Reshaping a minibinder against NEURL4

The surface covered by this binder was a patch of beta strands and adjoining loops on human Neuralized-like protein 4 (NEURL4), where exposed hydrophobic side chains lay among polar and charged ones. The binder was a helical protein of 93 residues. All structures and binding effects described here were inferred by computation, not observed in experiments.

Target sequence: TLEFLENHGKNILLSNGNRTATRVASYNQGIVVINQPLVPQLLVQVRIDFLNRQWTSSLVLGVITCAPERLNFPASACALKRAAWLLRGRGVFHNGLKICEKFGPNLDTCPEGTILGLRLDSSGGLHLHVNGVDQGVAVPDVPQPCHALVDLYGQCEQVTIVNP

Starting binder: SDALRLFFEARRIIEEGGDPEEALKKAKEAFELFIKEGDLEFAAFTAVVIVELLKKLGKDPEEIKKWIEIAIELAEKAGNKLLVRIARKLEKE

This is the structural model for those sequences.
Amino acid sequence: TLEFLENHGKNILLSNGNRTATRVASYNQGIVVINQPLVPQLLVQVRIDFLNRQWTSSLVLGVITCAPERLNFPASACALKRAAWLLRGRGVFHNGLKICEKFGPNLDTCPEGTILGLRLDSSGGLHLHVNGVDQGVAVPDVPQPCHALVDLYGQCEQVTIVNP
Amino acid sequence: SDALRLFFEARRIIEEGGDPEEALKKAKEAFELFIKEGDLEFAAFTAVVIVELLKKLGKDPEEIKKWIEIAIELAEKAGNKLLVRIARKLEKE
């Protein structure tokens, strides 16, 4: 069963059988990780449940390639240098650098109720899904094993894992 | 849910530097609804927020002690080790 790992950012409260993550303070310290590595045929989906529009930036999606269970998470996912490939706003980021200026939709404008998905294809390409629609390959060859990551940053106060 | 909406309203007041009495009222309302819904994890965390507000407002130490005990009890009932640690830290502060 897909759940968020109990190792997570300091401002996260897990609930609903560890399928719901809520950032209960501040604007950061909201990193959560899915408990199973991504494999072909696995679509990890989260629904945006609560947003606070006072912030300009919203959640970050991505993958980490290091073992997540004992990792010390930084305040934001963008500090996860070589270990992470991240979707933020419209861009794709790795090693603290924007490697793609414009990929899928702007995550900062996704409303409550949006379902965001991540999966690997058979070639190791990382796909973003938005409300069931495949947005294409964000990262062409992600090292494996890797785990899906959500950073409940800024606007994003709650997400829930949902079945495809 | 109405409980979670009240919780975030209280949190926003706190973070925006608003009236802590208003935040406390909303947090207590959220707490009651979380209890009614059986959401022990959010009830426990809301109790932690209530303690922090009571301390900020300089309220009666007896009331503060009661809310700390409530937070610990609910966190233990929920089986949430992190919440137990957070709640017990309040006893030391």

Each design was made from the best binder so far, called the reference, and compared with it. Replacements always refer to the binder.

The first design, D39N/V49F/E52D, changed a loop residue and two in helix 3, none in steady contact with the target. Carrying these, the binder was predicted to bind like the reference, which stayed. The new side chains also remained clear of the target, although binder R5 gained a salt bridge to target E112.

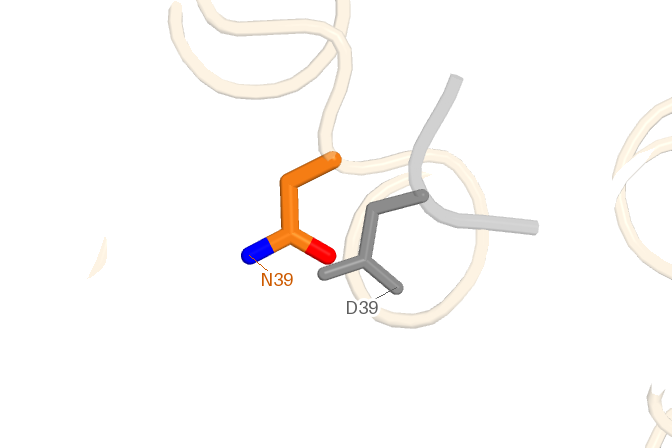
D39N, with the old side chain gray and the new one orange; target residues, blue in close-ups, are too distant to appear here. The close-ups each come from a single predicted structure, whose polar contacts are dashed; the discussion ignores those that don't recur across predictions.

D39N/V49Y revisited two of those noncontacting positions. The computed verdict was an impaired binder, with no reliable placement on the target. The contacts did not explain why.

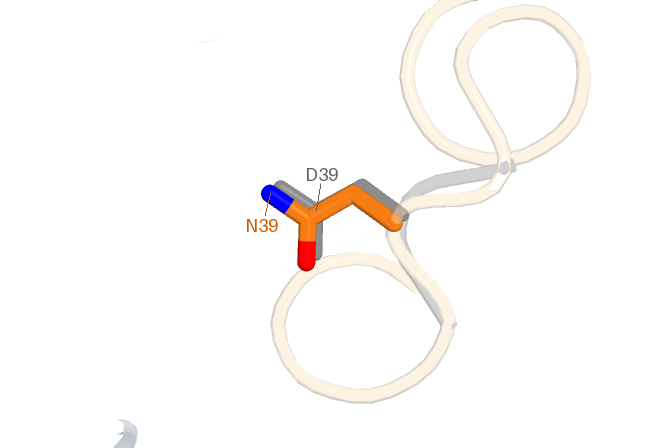
D39N, with the old binder overlaid on the new pose and no target residue nearby.

F7L/D39N paired the loop replacement with one in helix 1, where F7 rested against target V24. With both in place, predicted binding was weaker than for the reference. The binding position became uncertain, perhaps because leucine could not cover the valine as the ring had.

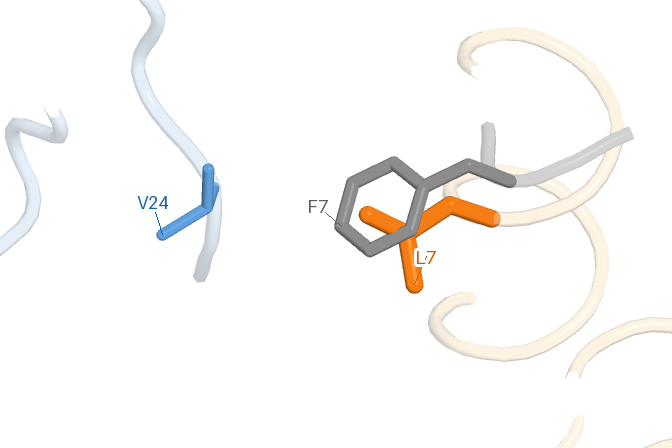
F7L beside target V24.

E15L/D39N combined the loop replacement with removal of a helix 1 glutamate that hydrogen bonded to the backbone of target S26. Modelled binding strength was higher, and this became the reference. The binder shifted: L15 lay against target F50 and N52, while N39 grazed target S15. Binder R11 and R12 also reached F50, though F7 lost V24. Better burial of the target's aromatic ring may have helped, but neither replacement was tested alone.

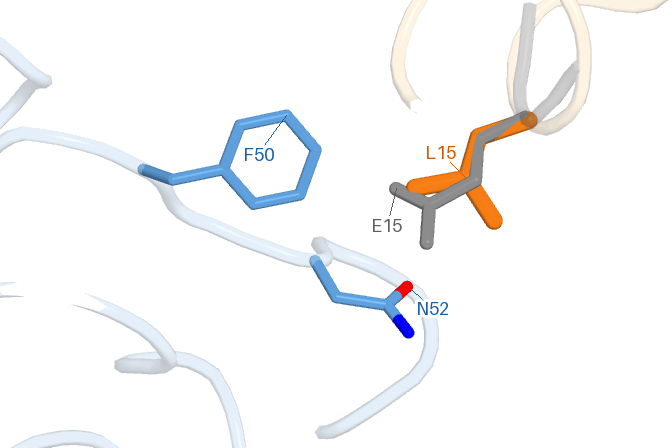
E15L with target F50 and N52, the old binder overlaid on the new pose.

L15Y replaced the leucine that now touched target F50 and N52. Carrying it, the binder was predicted to bind slightly worse than the reference. Tyrosine kept both contacts and added hydrogen bonds to target N52 and E157, which may not have repaid the cost of removing water from those polar groups.

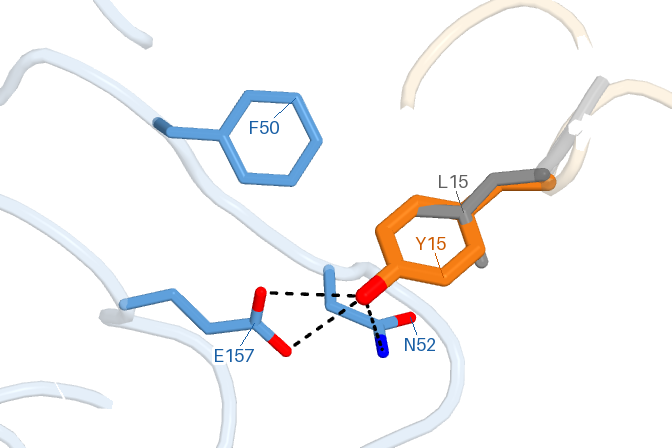
L15Y with target F50, N52 and E157.

L15E/F45W changed that same leucine along with helix 3's F45, which had lain against target V24 in the starting complex. The predicted verdict was a severely impaired binder. No dependable pose emerged, and either the lost leucine packing or the bulk of tryptophan could have been responsible.

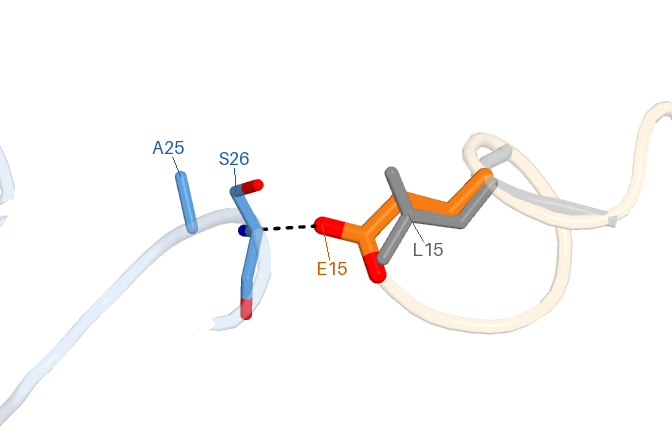
L15E with target A25 and S26, the old binder overlaid on the new pose.

F42Y/L83M altered F42 in helix 3, which covered target L13, S15 and T22, and L83 in helix 5, which also met L13. With these in place, computed binding was far weaker, and the binder could not be placed with confidence. Both replacements were chemically modest, suggesting a close fit with little tolerance for an added hydroxyl, a more flexible chain, or both.

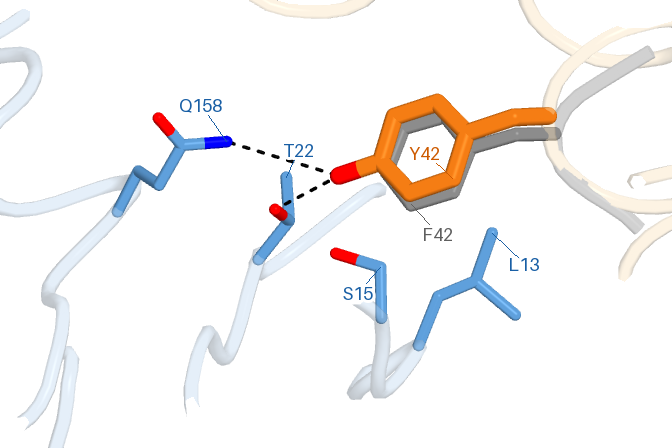
F42Y with target L13, S15, T22 and Q158.

L15E/L82Y/R85E removed the leucine on target F50 and N52 and changed two helix 5 residues: L82 touched target N11, while R85 had no lasting contact. Predicted binding strength rose, making this the reference. The pose shifted again. E15 met target A25 and regained its bond to the S26 backbone, Y82 brushed target K10 and I12, and E85 stayed clear. Binder L4, F7 and F8 gained contacts with target F50, V24 and E157, respectively, while R11 lost F50 and E157. The benefit may have come from this overall reseating.

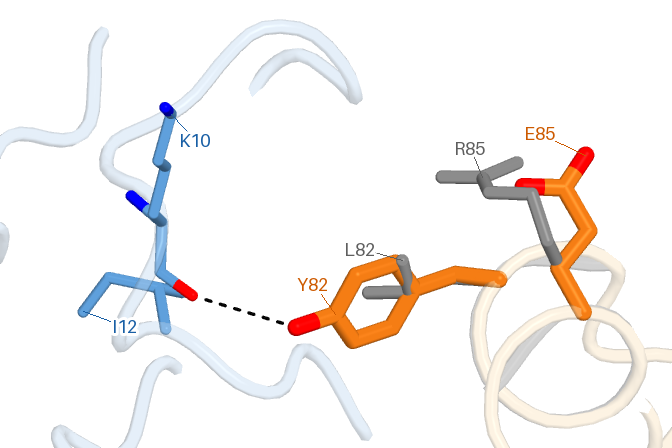
L82Y and R85E with target K10 and I12, the old binder overlaid on the new pose.

F45L/Y82L/E85R shrank the ring covering target L13 and V24 and reverted the lightly touching Y82 and noncontacting E85. Carrying these, the binder was expected to bind far worse than the reference. It had no well-defined pose. Lost hydrophobic coverage was plausible, but the reversions could also have contributed.

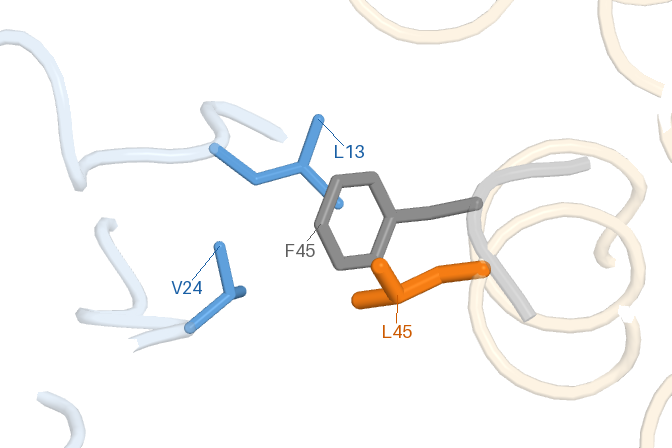
F45L with target L13 and V24.

K81E/Y82L/E85R joined the same reversions to a charge reversal at K81, a helix 5 residue without a target partner. The modelled verdict was an impaired binder. None of the new residues held a contact, and binder L4 lost target F50, suggesting an indirect effect on seating.

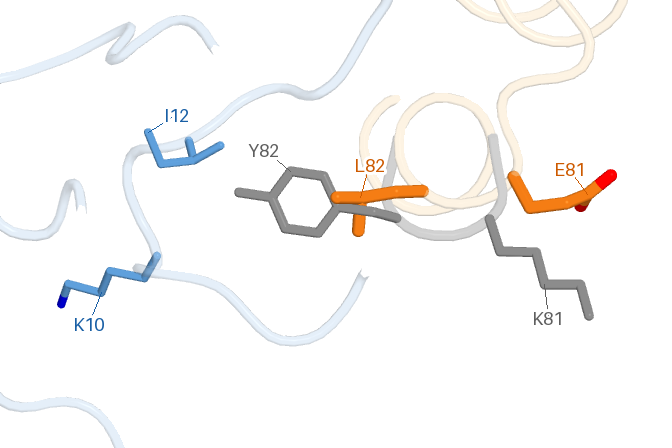
Y82L and K81E with target K10 and I12.

V49L/Y82L/E85R instead combined the reversions with a change at noncontacting V49. With these in place, predicted binding was far weaker. L82 only grazed target H8, and the contacts offered little explanation for so large a drop.

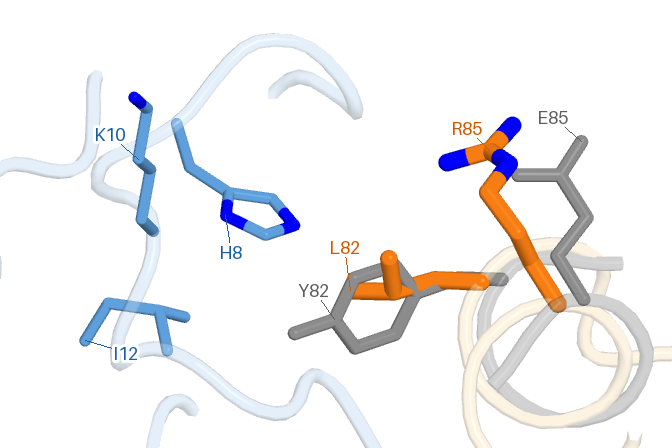
Y82L and E85R with target H8, K10 and I12.

R11Q/Y82L/E85R repeated the reversions and replaced the helix 1 arginine that hydrogen bonded to the backbone of target V24. Computed binding strength was far lower, with no trustworthy pose. Glutamine may have lacked the necessary reach or charge. However, every design carrying these reversions had fallen behind, so R11Q could not take the blame alone.

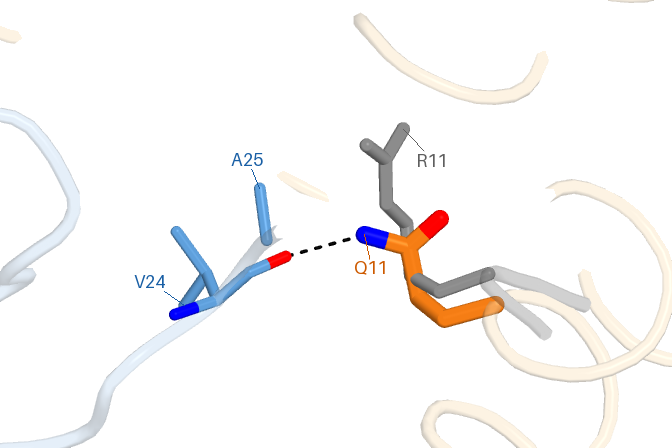
R11Q with target V24 and A25.

L4F/E16R/V49M changed L4, which lay on target F50, and E16, which skimmed target Q54, both in helix 1, along with noncontacting V49. Carrying these, the binder was predicted to bind far better and became the reference. F4 spanned target F50 and Q158, R16 still only skimmed Q54, and M49 stayed out of contact. Binder R12 gained a hydrogen bond to the backbone of target L51 and F42 reached target S15, while F7 lost target V24 and E15 its bond to target S26. Broader aromatic packing by F4 was an appealing explanation, though no variant isolated it.

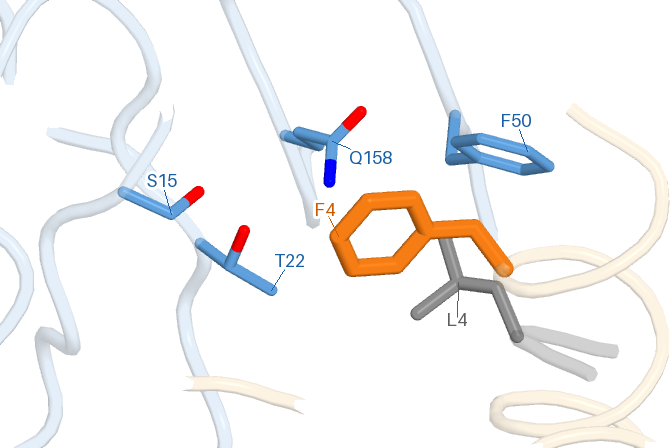
L4F with target S15, T22, F50 and Q158.

E41F/F45Y/L83F replaced helix 3's E41 on target S15, F45 on target L13 and V24, and L83 on target L13. The computed verdict was a greatly impaired binder. All three new rings touched L13 and Y45 kept V24, but positions 41 and 42 both lost S15. Crowding around one leucine, or burial of the tyrosine hydroxyl, may have outweighed the contacts that helix 1 regained.

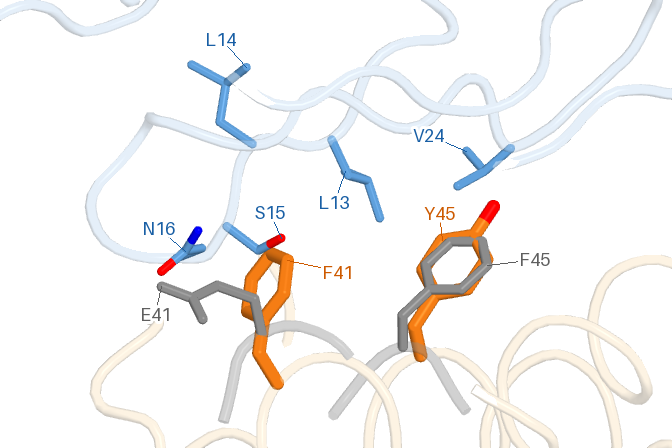
F45Y and E41F with target L13, L14, S15, N16 and V24.

S1F/R12F/F42Q changed the terminal S1, which grazed target F50, and F42, which covered target L13, S15, T22 and V24. It also removed helix 1's R12, which bonded to the target's L51 backbone, touched N52 and formed a salt bridge with E157. With these in place, modelled binding was far weaker. No convincing pose remained, plausibly because a charge pair and a hydrophobic anchor disappeared together.

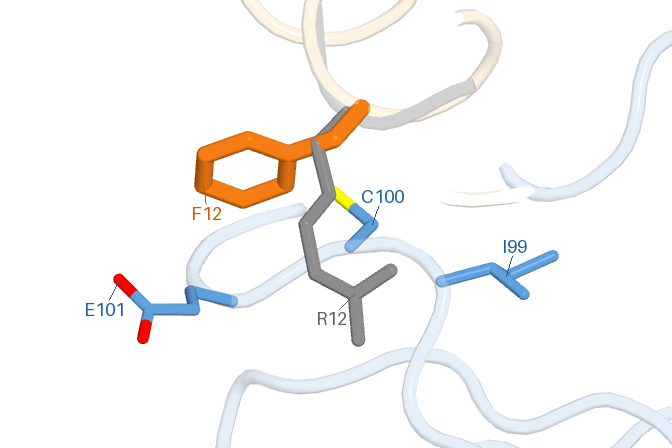
R12F with target I99, C100 and E101, the old binder overlaid on the new pose.

A27M/Y82W/I86L changed one residue in helix 2 and two in helix 5, none then in steady contact with the target. Predicted binding strength was higher, and this became the reference. W82 settled against target L13, while M27 and L86 stayed clear and binder R12 lost its bond to target L51. The larger ring probably extended the hydrophobic interface, although the other replacements could have helped within the binder.

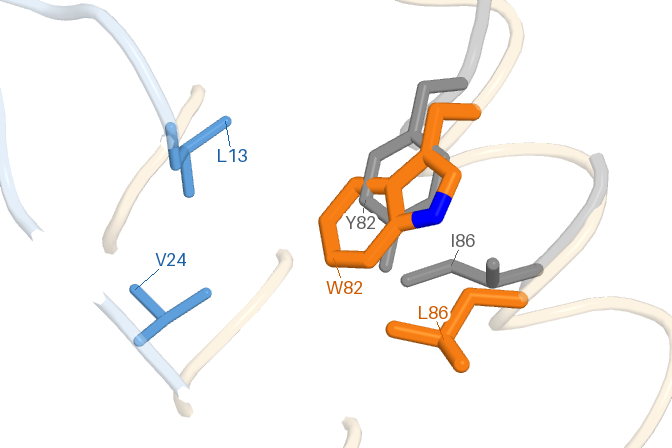
Y82W and I86L with target L13 and V24.

K25E reversed a helix 2 charge that had no target partner. Carrying it, the binder was expected to bind like the reference, which was retained. Glutamate found no partner either, consistent with a position outside the interface.

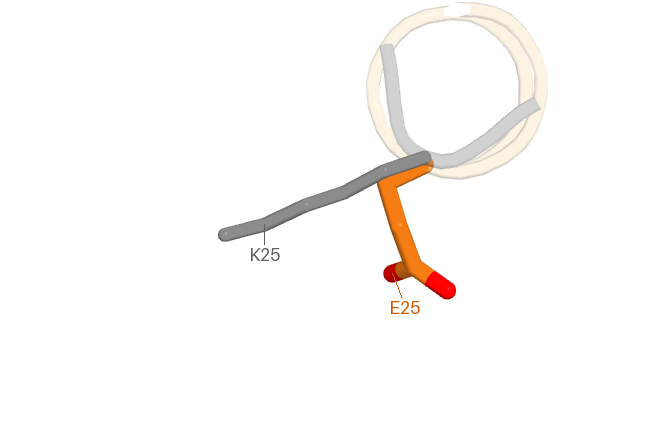
K25E, with no target residue near enough to show.

G17S added a side chain to a noncontacting loop glycine. The predicted verdict was an equivalent binder, and the replacement was not kept. Serine made no lasting contact. Binder R12 regained its bond to target L51, while F4 and E41 lost target Q158 and S15, respectively, in what may have been an even trade.

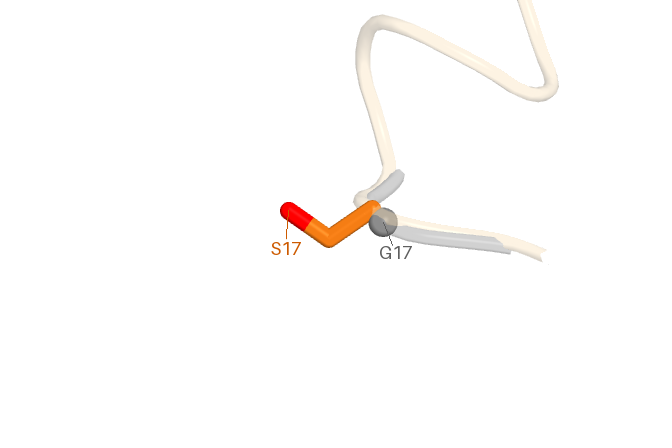
G17S, with no target residue near enough to show.

K81R kept the positive charge at a helix 5 position that did not engage the target. With it in place, computed binding was about the same, and the reference stood. Arginine also stayed clear, which probably explained the small effect. Elsewhere, binder R12 traded packing against target N52 for the L51 backbone bond, and binder E15 hydrogen bonded to N52.

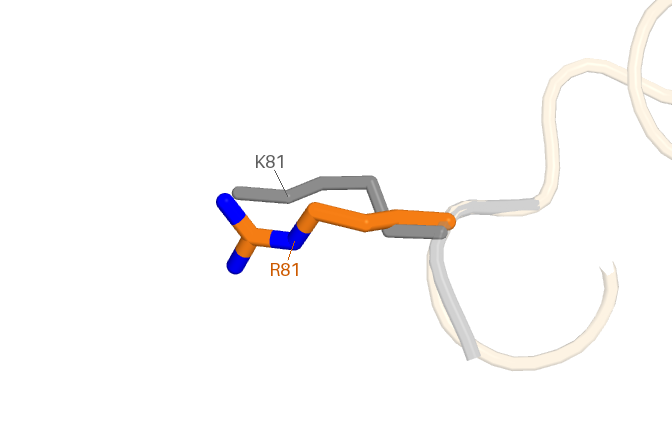
K81R, with no target residue near enough to show.

The best design overall was the one that introduced A27M/Y82W/I86L. Relative to the start it carried L4F/E16R/A27M/D39N/V49M/L82W/R85E/I86L, and it was predicted to bind far better, with a confidently modelled interface.

Final binder: SDAFRLFFEARRIIERGGDPEEALKKMKEAFELFIKEGNLEFAAFTAVMIVELLKKLGKDPEEIKKWIEIAIELAEKAGNKWLVELARKLEKE

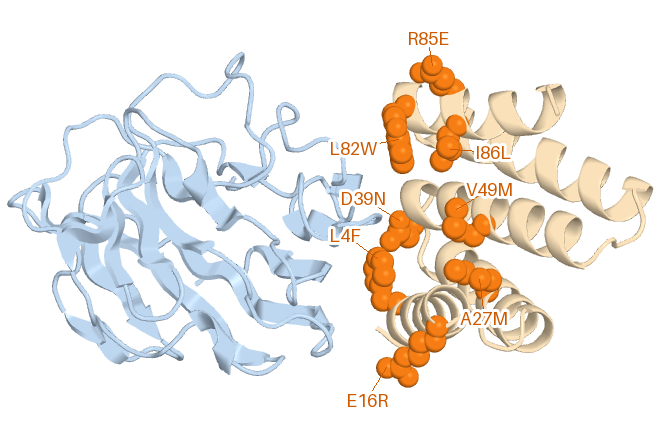
The final complex, with the target pale blue, the binder pale orange and side chains that differ from the start as orange spheres.

For this target, the predictions favored hydrophobic coverage of two neighboring areas. Binder F4 and F8 covered target F50, while F42 and F45 covered target L13 and V24, joined at L13 by W82 and L83. Arginines at binder positions 11 and 12 formed salt bridges with target E157, R11 also bonded to the backbone of target R23, and E41 rested on target S15. Position 15 appeared to depend on the pose, since leucine and glutamate each featured in an improvement. Like charges remained close in the best design, with binder E15 near target E157 and R11 near target R23.

The predictions disfavored designs that replaced F7, R11, R12, F42, F45 or L83, crowded more rings around target L13 from positions 41 and 83, or reverted positions 82 and 85 together, although all of this evidence came from combined replacements. They favored keeping the central phenylalanines and arginines and placing larger aromatic side chains at the edges, at binder positions 4 and 82.